Antibody Fv variants against a bacterial DUF523 domain-containing protein

The site on this bacterial DUF523 domain-containing protein mixes acidic and basic side chains with small hydrophobic ones, and much of it lies in loops whose backbone can form hydrogen bonds. A binder has to cover the nonpolar surface while compensating the polar groups for the water they lose. All structures here are modelled, and every binding outcome is a prediction drawn from them rather than a measurement.

Target sequence: MSQRSRRVAVLAHCHLNVNTKVLGLAEYAGVRREVVLPLLEAGVGIVQLPCPEATYLGMRRWGMTREQYDVSAYRRHCERILEPTIDTLVALADDTCVIEVVLGVDGSPNCGVTRTCFGYAGGEIEALFAAGDSPRATDAPTAGVFMEVLRTLLADAGLDVVFRGVDEGVADA

Starting Fv: VH: QVQLVQSGAEVKKPGASVKVSCKASGYDFTWYFIHWVRQAPGQGLEWMGYIVPDNGETKYNEKFKGKATMTSDTSASTAYMELSSLRSDDTAVYYCARNGKGINSFGYWGQGTTVTVSS VL: DIVMTQSPSTLSASVGDRVTITCKASQSVGKRLAWYQQKPGKAPKLLISDASSLQSGVPSRFSGSGSGTEFTLTISSLQPDDFATYFCQQYRSSTRTFGQGTKLEIK

Numbering is sequential along each chain and follows no antibody scheme. Binder residues are marked heavy-chain or light-chain, and residues without a chain label belong to the target.

In the starting model, heavy-chain W31 and heavy-chain F33 together cover target V101, D160, V161, V162 and R164. Acidic heavy-chain residues pair with target R151 and R164, while light-chain arginines pair with target D94 and D160. Each mutant is made from and compared with the current lead, which is initially this design.

1. Heavy-chain K101Y replaces a CDR-H3 lysine that only grazes target V98 and E100. With this mutation, the binder is predicted to bind far less avidly, and the starting design remains the current lead. The mutant cannot be placed reliably on the target, so its contacts offer no explanation. A rigid ring may fit poorly where a flexible, positive side chain sits near E100.

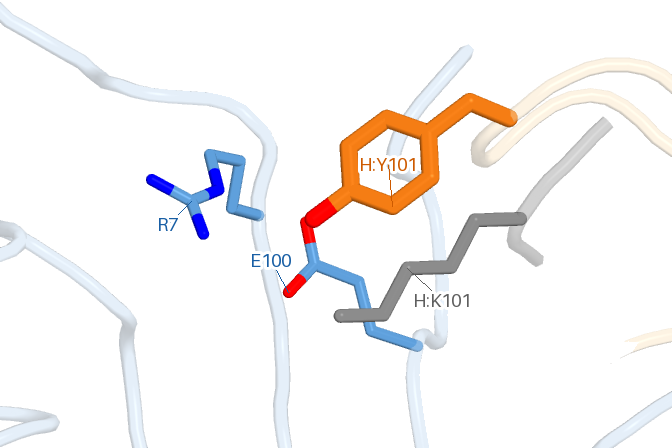
Heavy-chain K101Y is overlaid on the earlier design's pose near target R7 and E100, with the old side chain gray, the new one orange and target residues blue. Throughout, dashed lines are the polar contacts of just the one model drawn; only those that persist from model to model count as bonds in the text.

2. Light-chain S94A removes the hydroxyl from a CDR-L3 serine in light contact with target A155, D156 and G158. The prediction marks it as affinity-enhancing, and the mutant becomes the current lead. Alanine brushes the same residues, while light-chain R96 gains a hydrogen bond to the backbone of G158. The benefit may be indirect, with the smaller side chain letting the loop settle against the target.

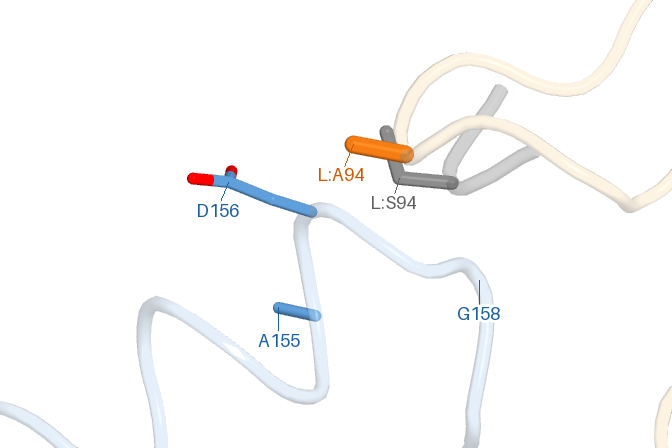
Light-chain S94A is shown with target A155, D156 and G158.

3. Heavy-chain T30I changes a CDR-H1 threonine that hydrogen-bonds to target R164 through both backbone and side chain. It yields a binder expected to grip far less firmly than the current lead, so threonine stays. No dependable bound arrangement emerges. Isoleucine keeps the branched shape but lacks the hydroxyl, which suggests that R164 needs a polar partner here.

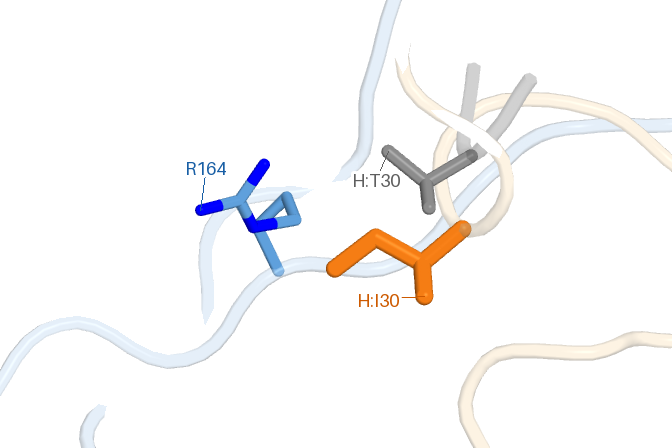
Heavy-chain T30I is shown beside target R164.

4. Heavy-chain N99M puts a longer, nonpolar side chain in place of a CDR-H3 asparagine that just reaches target D160. The computed verdict is strongly detrimental, and the mutation is dropped. The mutant's position on the target is uncertain. Methionine may crowd the polar surroundings of D160, whose partners include heavy-chain H35 and light-chain R96.

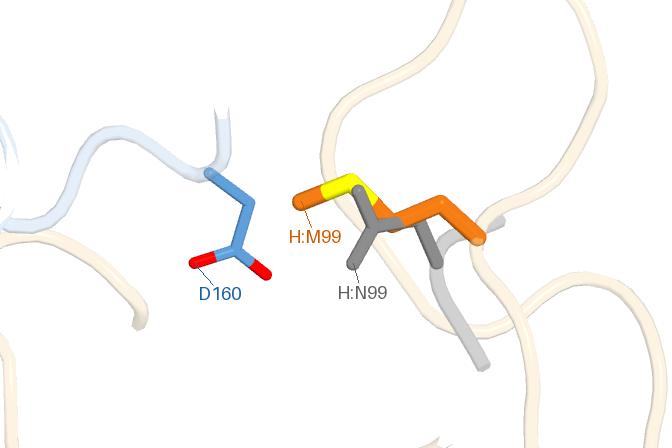
Heavy-chain N99M is shown beside target D160.

5. Light-chain R92L removes a CDR-L3 arginine that skims target V90, D94, A157 and G158 in the current lead. With leucine, the binder is expected to bind much less avidly, and arginine is kept. The modelling gives no trustworthy complex. The arginine forms a salt bridge with D94 in the starting model, so losing positive charge near that acid is a plausible cause.

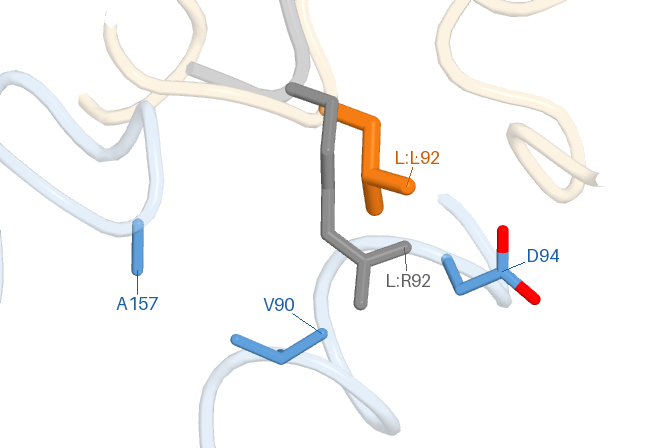
Light-chain R92L is shown with target V90, D94 and A157.

6. Heavy-chain K59I replaces a CDR-H2 lysine in marginal contact with target A155 and D156. The predicted effect is affinity-neutral, and the current lead is unchanged. Isoleucine retains only a glancing contact with A155. The lysine apparently gains little from lying near the acidic D156, and the hydrophobic replacement finds little to cover.

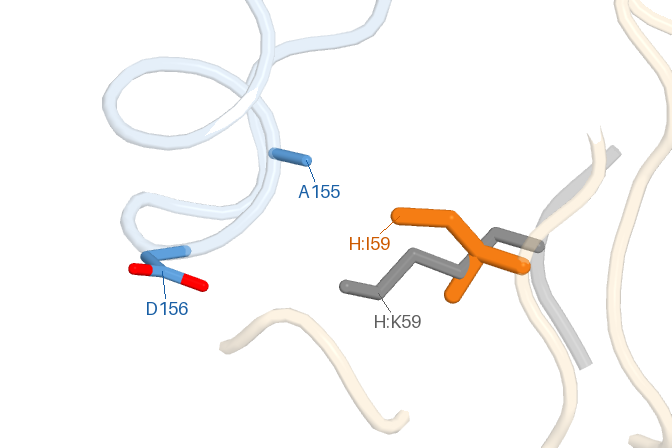
Heavy-chain K59I is shown with target A155 and D156.

7. Heavy-chain D54E lengthens the CDR-H2 acid that forms a salt bridge with target R164. The resulting binder is predicted to grip about as firmly as the current lead and is not carried forward. Glutamate keeps that bridge, adds another to R151, and lies against F163 while hydrogen-bonding to its backbone. These extra contacts bring no clear gain, perhaps because a more flexible side chain costs more to hold in place.

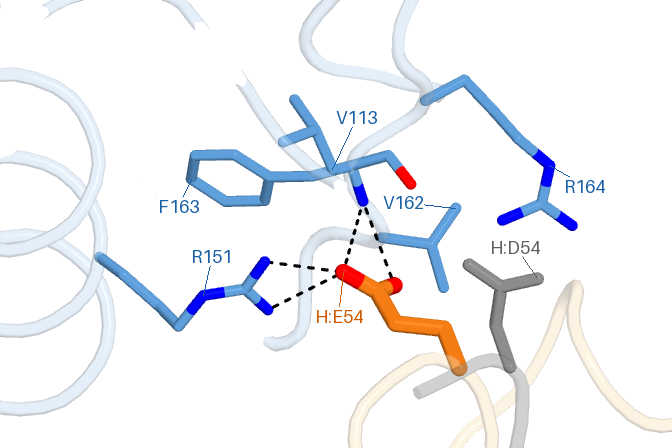
Heavy-chain D54E is shown with target R151, V162, F163 and R164.

8. Heavy-chain N99D turns the CDR-H3 amide at the edge of target D160 into an acid of similar size. The modelled verdict is severely detrimental, so asparagine stays. There is no reliable complex to inspect, but repulsion from D160 is a likely cause. Taken with the methionine mutant, this suggests that the position needs a compact, polar, uncharged residue.

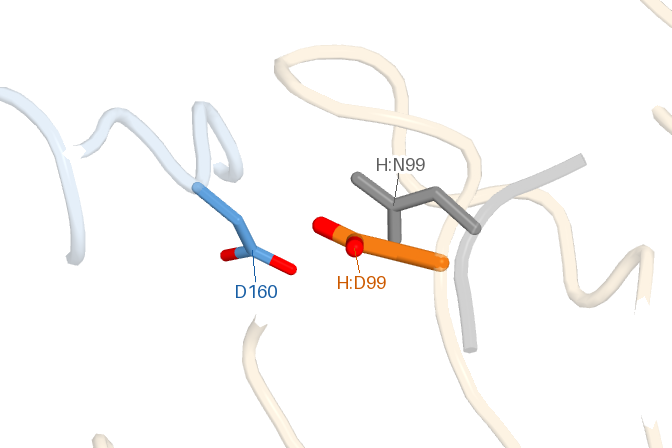
Heavy-chain N99D is shown beside target D160.

9. Heavy-chain Y50R introduces a positive charge at a CDR-H2 tyrosine that lightly touches target A155 and D160. With arginine, the binder is predicted to bind far less avidly, and the mutation is set aside. The new side chain has the same faint contacts and forms no salt bridge with D160. The contacts do not explain the loss, though the tyrosine ring may support neighbouring binder residues.

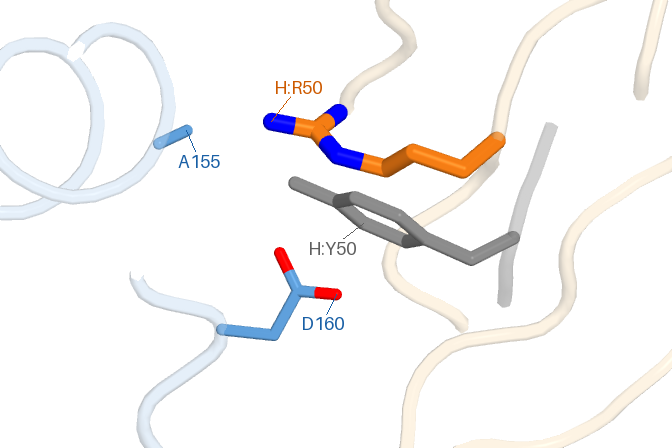
Heavy-chain Y50R is shown with target A155 and D160.

10. Heavy-chain N55Y enlarges a CDR-H2 asparagine that makes only slight contact with target R151. It is computed to be affinity-enhancing and joins light-chain S94A in the current lead. Tyrosine rests against R151 and F163 and hydrogen-bonds to the F163 backbone. It probably suits this spot because it offers both a broad ring for packing and a polar group for the strand's backbone.

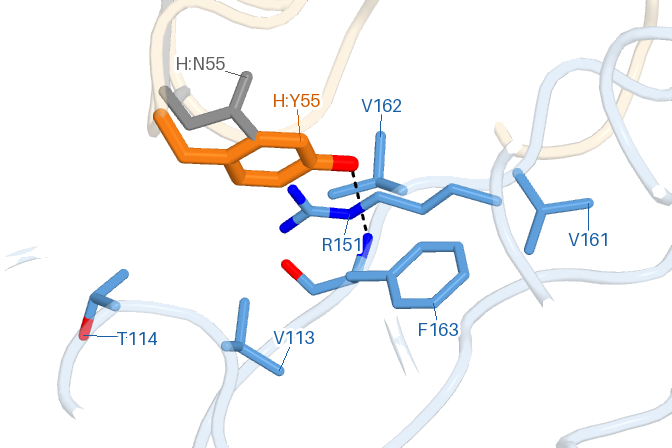
Heavy-chain N55Y is shown with target V113, T114, R151 and F163.

11. Light-chain R32T shortens a CDR-L1 arginine that forms a salt bridge with target D94 and hydrogen-bonds to the backbone of A157 and G158. It yields a binder modelled to grip much less firmly than the current lead, and arginine is retained. Threonine makes no lasting contact with the target. It is presumably too short to reach the groups that arginine ties together.

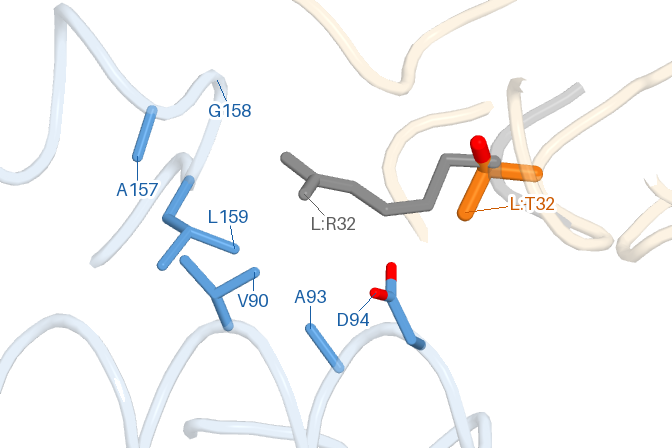
Light-chain R32T is shown with target A93, D94, A157 and G158.

12. Heavy-chain D28Y places an aromatic ring at a CDR-H1 aspartate on the fringe of target R164. The predicted verdict is strongly detrimental, and the current lead stands. Tyrosine finds no consistent contact, heavy-chain T30 loses a hydrogen bond to R164, and heavy-chain W31 loses its packing against V101 and V162. The aspartate may therefore help position CDR-H1 so that its neighbours can engage.

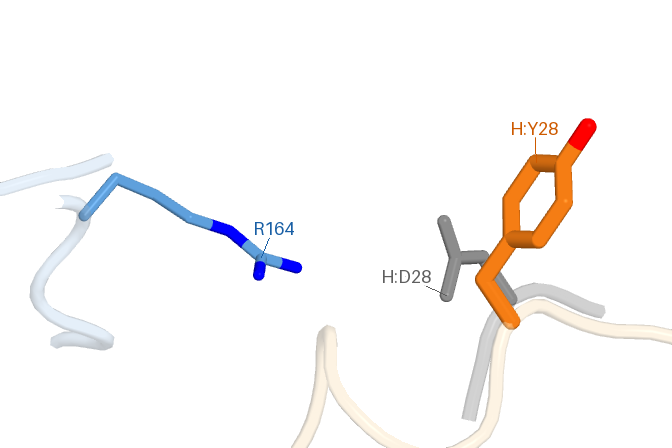
Heavy-chain D28Y is shown with target R164.

13. Light-chain K31N swaps a CDR-L1 lysine that grazes target D94 for a shorter, neutral amide. With this mutation, the binder is expected to bind much as before, and it is not adopted. Asparagine hydrogen-bonds to the D94 backbone, while heavy-chain W31 loses its packing against V162. The gain and loss may offset each other.

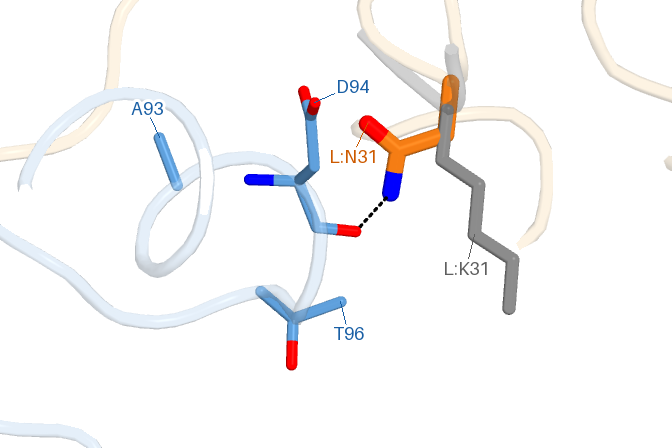
Light-chain K31N is shown with target A93, D94 and T96.

14. Heavy-chain N104Y replaces a CDR-H3 asparagine that lies against target D160 and hydrogen-bonds to the backbone of G158 and D160. The prediction classes it as affinity-enhancing, and it is added to the current lead. Tyrosine packs against V98, L159 and D160 and hydrogen-bonds to the I99 backbone. Heavy-chain N99 gains a hydrogen bond to D160, although heavy-chain I103 gives up its packing with V98. Broader hydrophobic coverage with a new backbone anchor seems to outweigh what is lost.

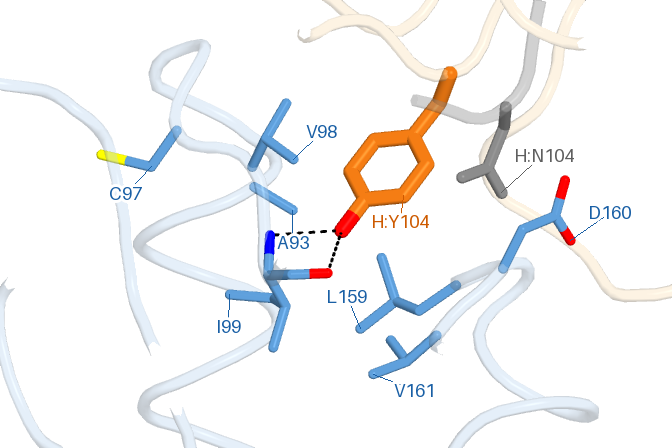
Heavy-chain N104Y is shown with target V98, I99, L159 and D160.

15. Light-chain G30R adds a long, basic side chain at a CDR-L1 glycine that has no persistent target contact. The binder is predicted to grip about as firmly as the current lead, so glycine stays. The new arginine presses against target D94 and forms a salt bridge with it, but light-chain R92 loses its own bridge to that acid. The mutation appears to exchange one partner for another.

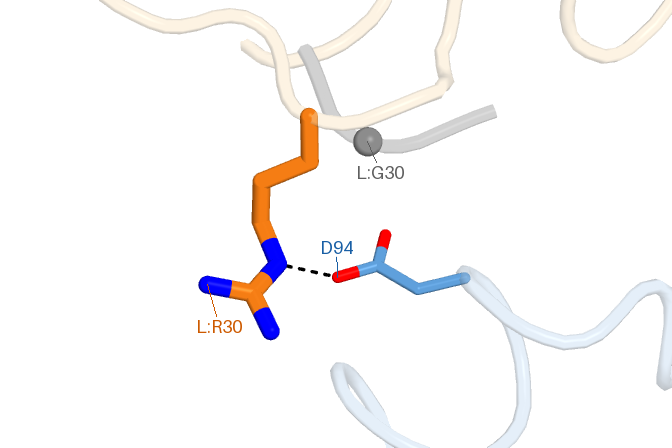
Light-chain G30R is shown beside target D94.

16. Heavy-chain D54E is now made next to heavy-chain Y55, again replacing the aspartate paired with target R164. The computed verdict is inconsequential, and aspartate is kept. Glutamate preserves the salt bridge and packs against V162, without its earlier contacts to R151 and F163, which the tyrosine now engages. In both backgrounds, pairing with R164 seems to matter more than the length of the acid.

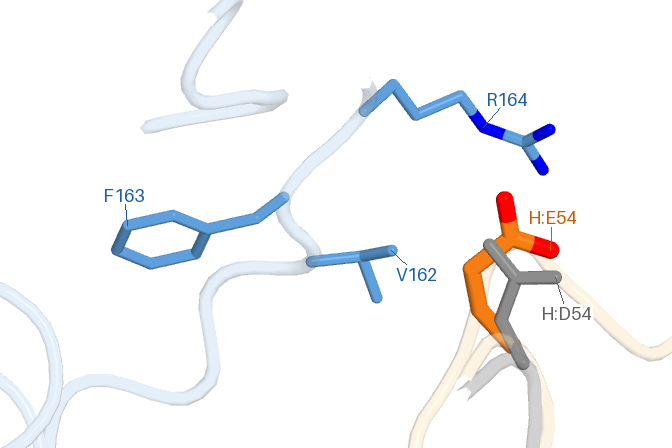
Heavy-chain D54E is shown with target V162, F163 and R164.

17. Light-chain R32F substitutes a nonpolar ring for the CDR-L1 arginine, which in the current lead rests on target A93 and hydrogen-bonds to the backbone of A157 and G158. With phenylalanine, the binder is predicted to bind far less avidly, and the mutation is dropped. No convincing bound structure results. Since neither threonine nor a bulky ring can stand in, the position probably needs both reach and hydrogen-bond donors.

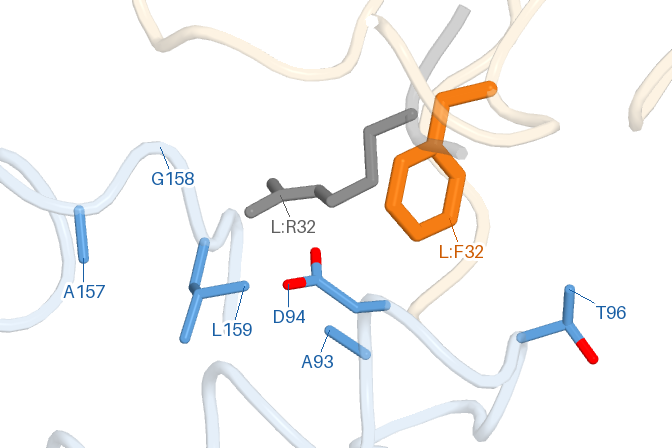
Light-chain R32F is shown with target A93, D94, A157 and G158.

The best design of the series is mutant 14, which carries light-chain S94A, heavy-chain N55Y and heavy-chain N104Y. It is predicted to bind far better than the starting Fv, and its interface is modelled with confidence.

Final Fv: VH: QVQLVQSGAEVKKPGASVKVSCKASGYDFTWYFIHWVRQAPGQGLEWMGYIVPDYGETKYNEKFKGKATMTSDTSASTAYMELSSLRSDDTAVYYCARNGKGIYSFGYWGQGTTVTVSS VL: DIVMTQSPSTLSASVGDRVTITCKASQSVGKRLAWYQQKPGKAPKLLISDASSLQSGVPSRFSGSGSGTEFTLTISSLQPDDFATYFCQQYRSATRTFGQGTKLEIK

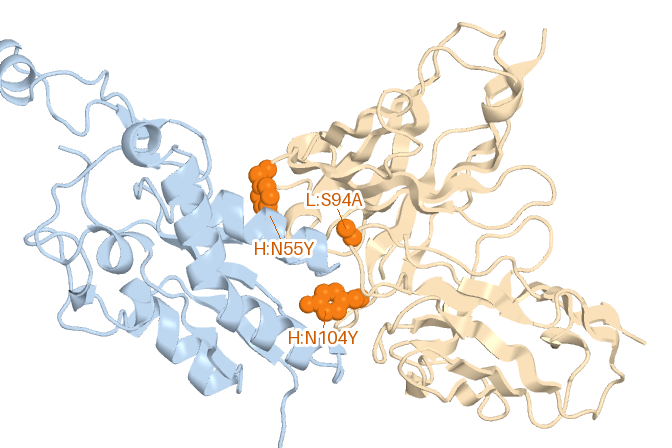
The whole final complex is shown with the target pale blue, the binder pale orange and the side chains that differ from the start as orange spheres.

The predictions favor aromatic side chains over the target's nonpolar surface. Heavy-chain W31 and heavy-chain F33 cover the region around V162, with heavy-chain Y55 against R151 and F163 and heavy-chain Y104 against V98 and L159. Both tyrosines combine packing with a hydrogen bond to the target's backbone. Alanine is preferred to serine at light-chain position 94, where in the final model it packs against D156 and the two backbones share a hydrogen bond.

The favored design also gives the target's charges suitable partners. R164 takes the hydroxyl of heavy-chain T30 and an acid of either length at heavy-chain position 54, while R151 pairs with heavy-chain E57. D160 is held by heavy-chain H35, the neutral amide of heavy-chain N99 and light-chain R96. D94 pairs with light-chain R92, and the backbone of A157 and G158 calls for the long donor side chain of light-chain R32.

The predictions argue against nonpolar replacements at heavy-chain positions 30 and 99 or light-chain positions 32 and 92, against shortening light-chain R32, and against an acid at heavy-chain position 99. They also disfavor tyrosine at heavy-chain positions 28 and 101 and arginine at heavy-chain position 50, even though the original residues there hardly contact the target. Adding salt bridges to charges that are already paired brings little predicted benefit. What the models reward is added packing that leaves the target's charged groups and backbone with polar partners.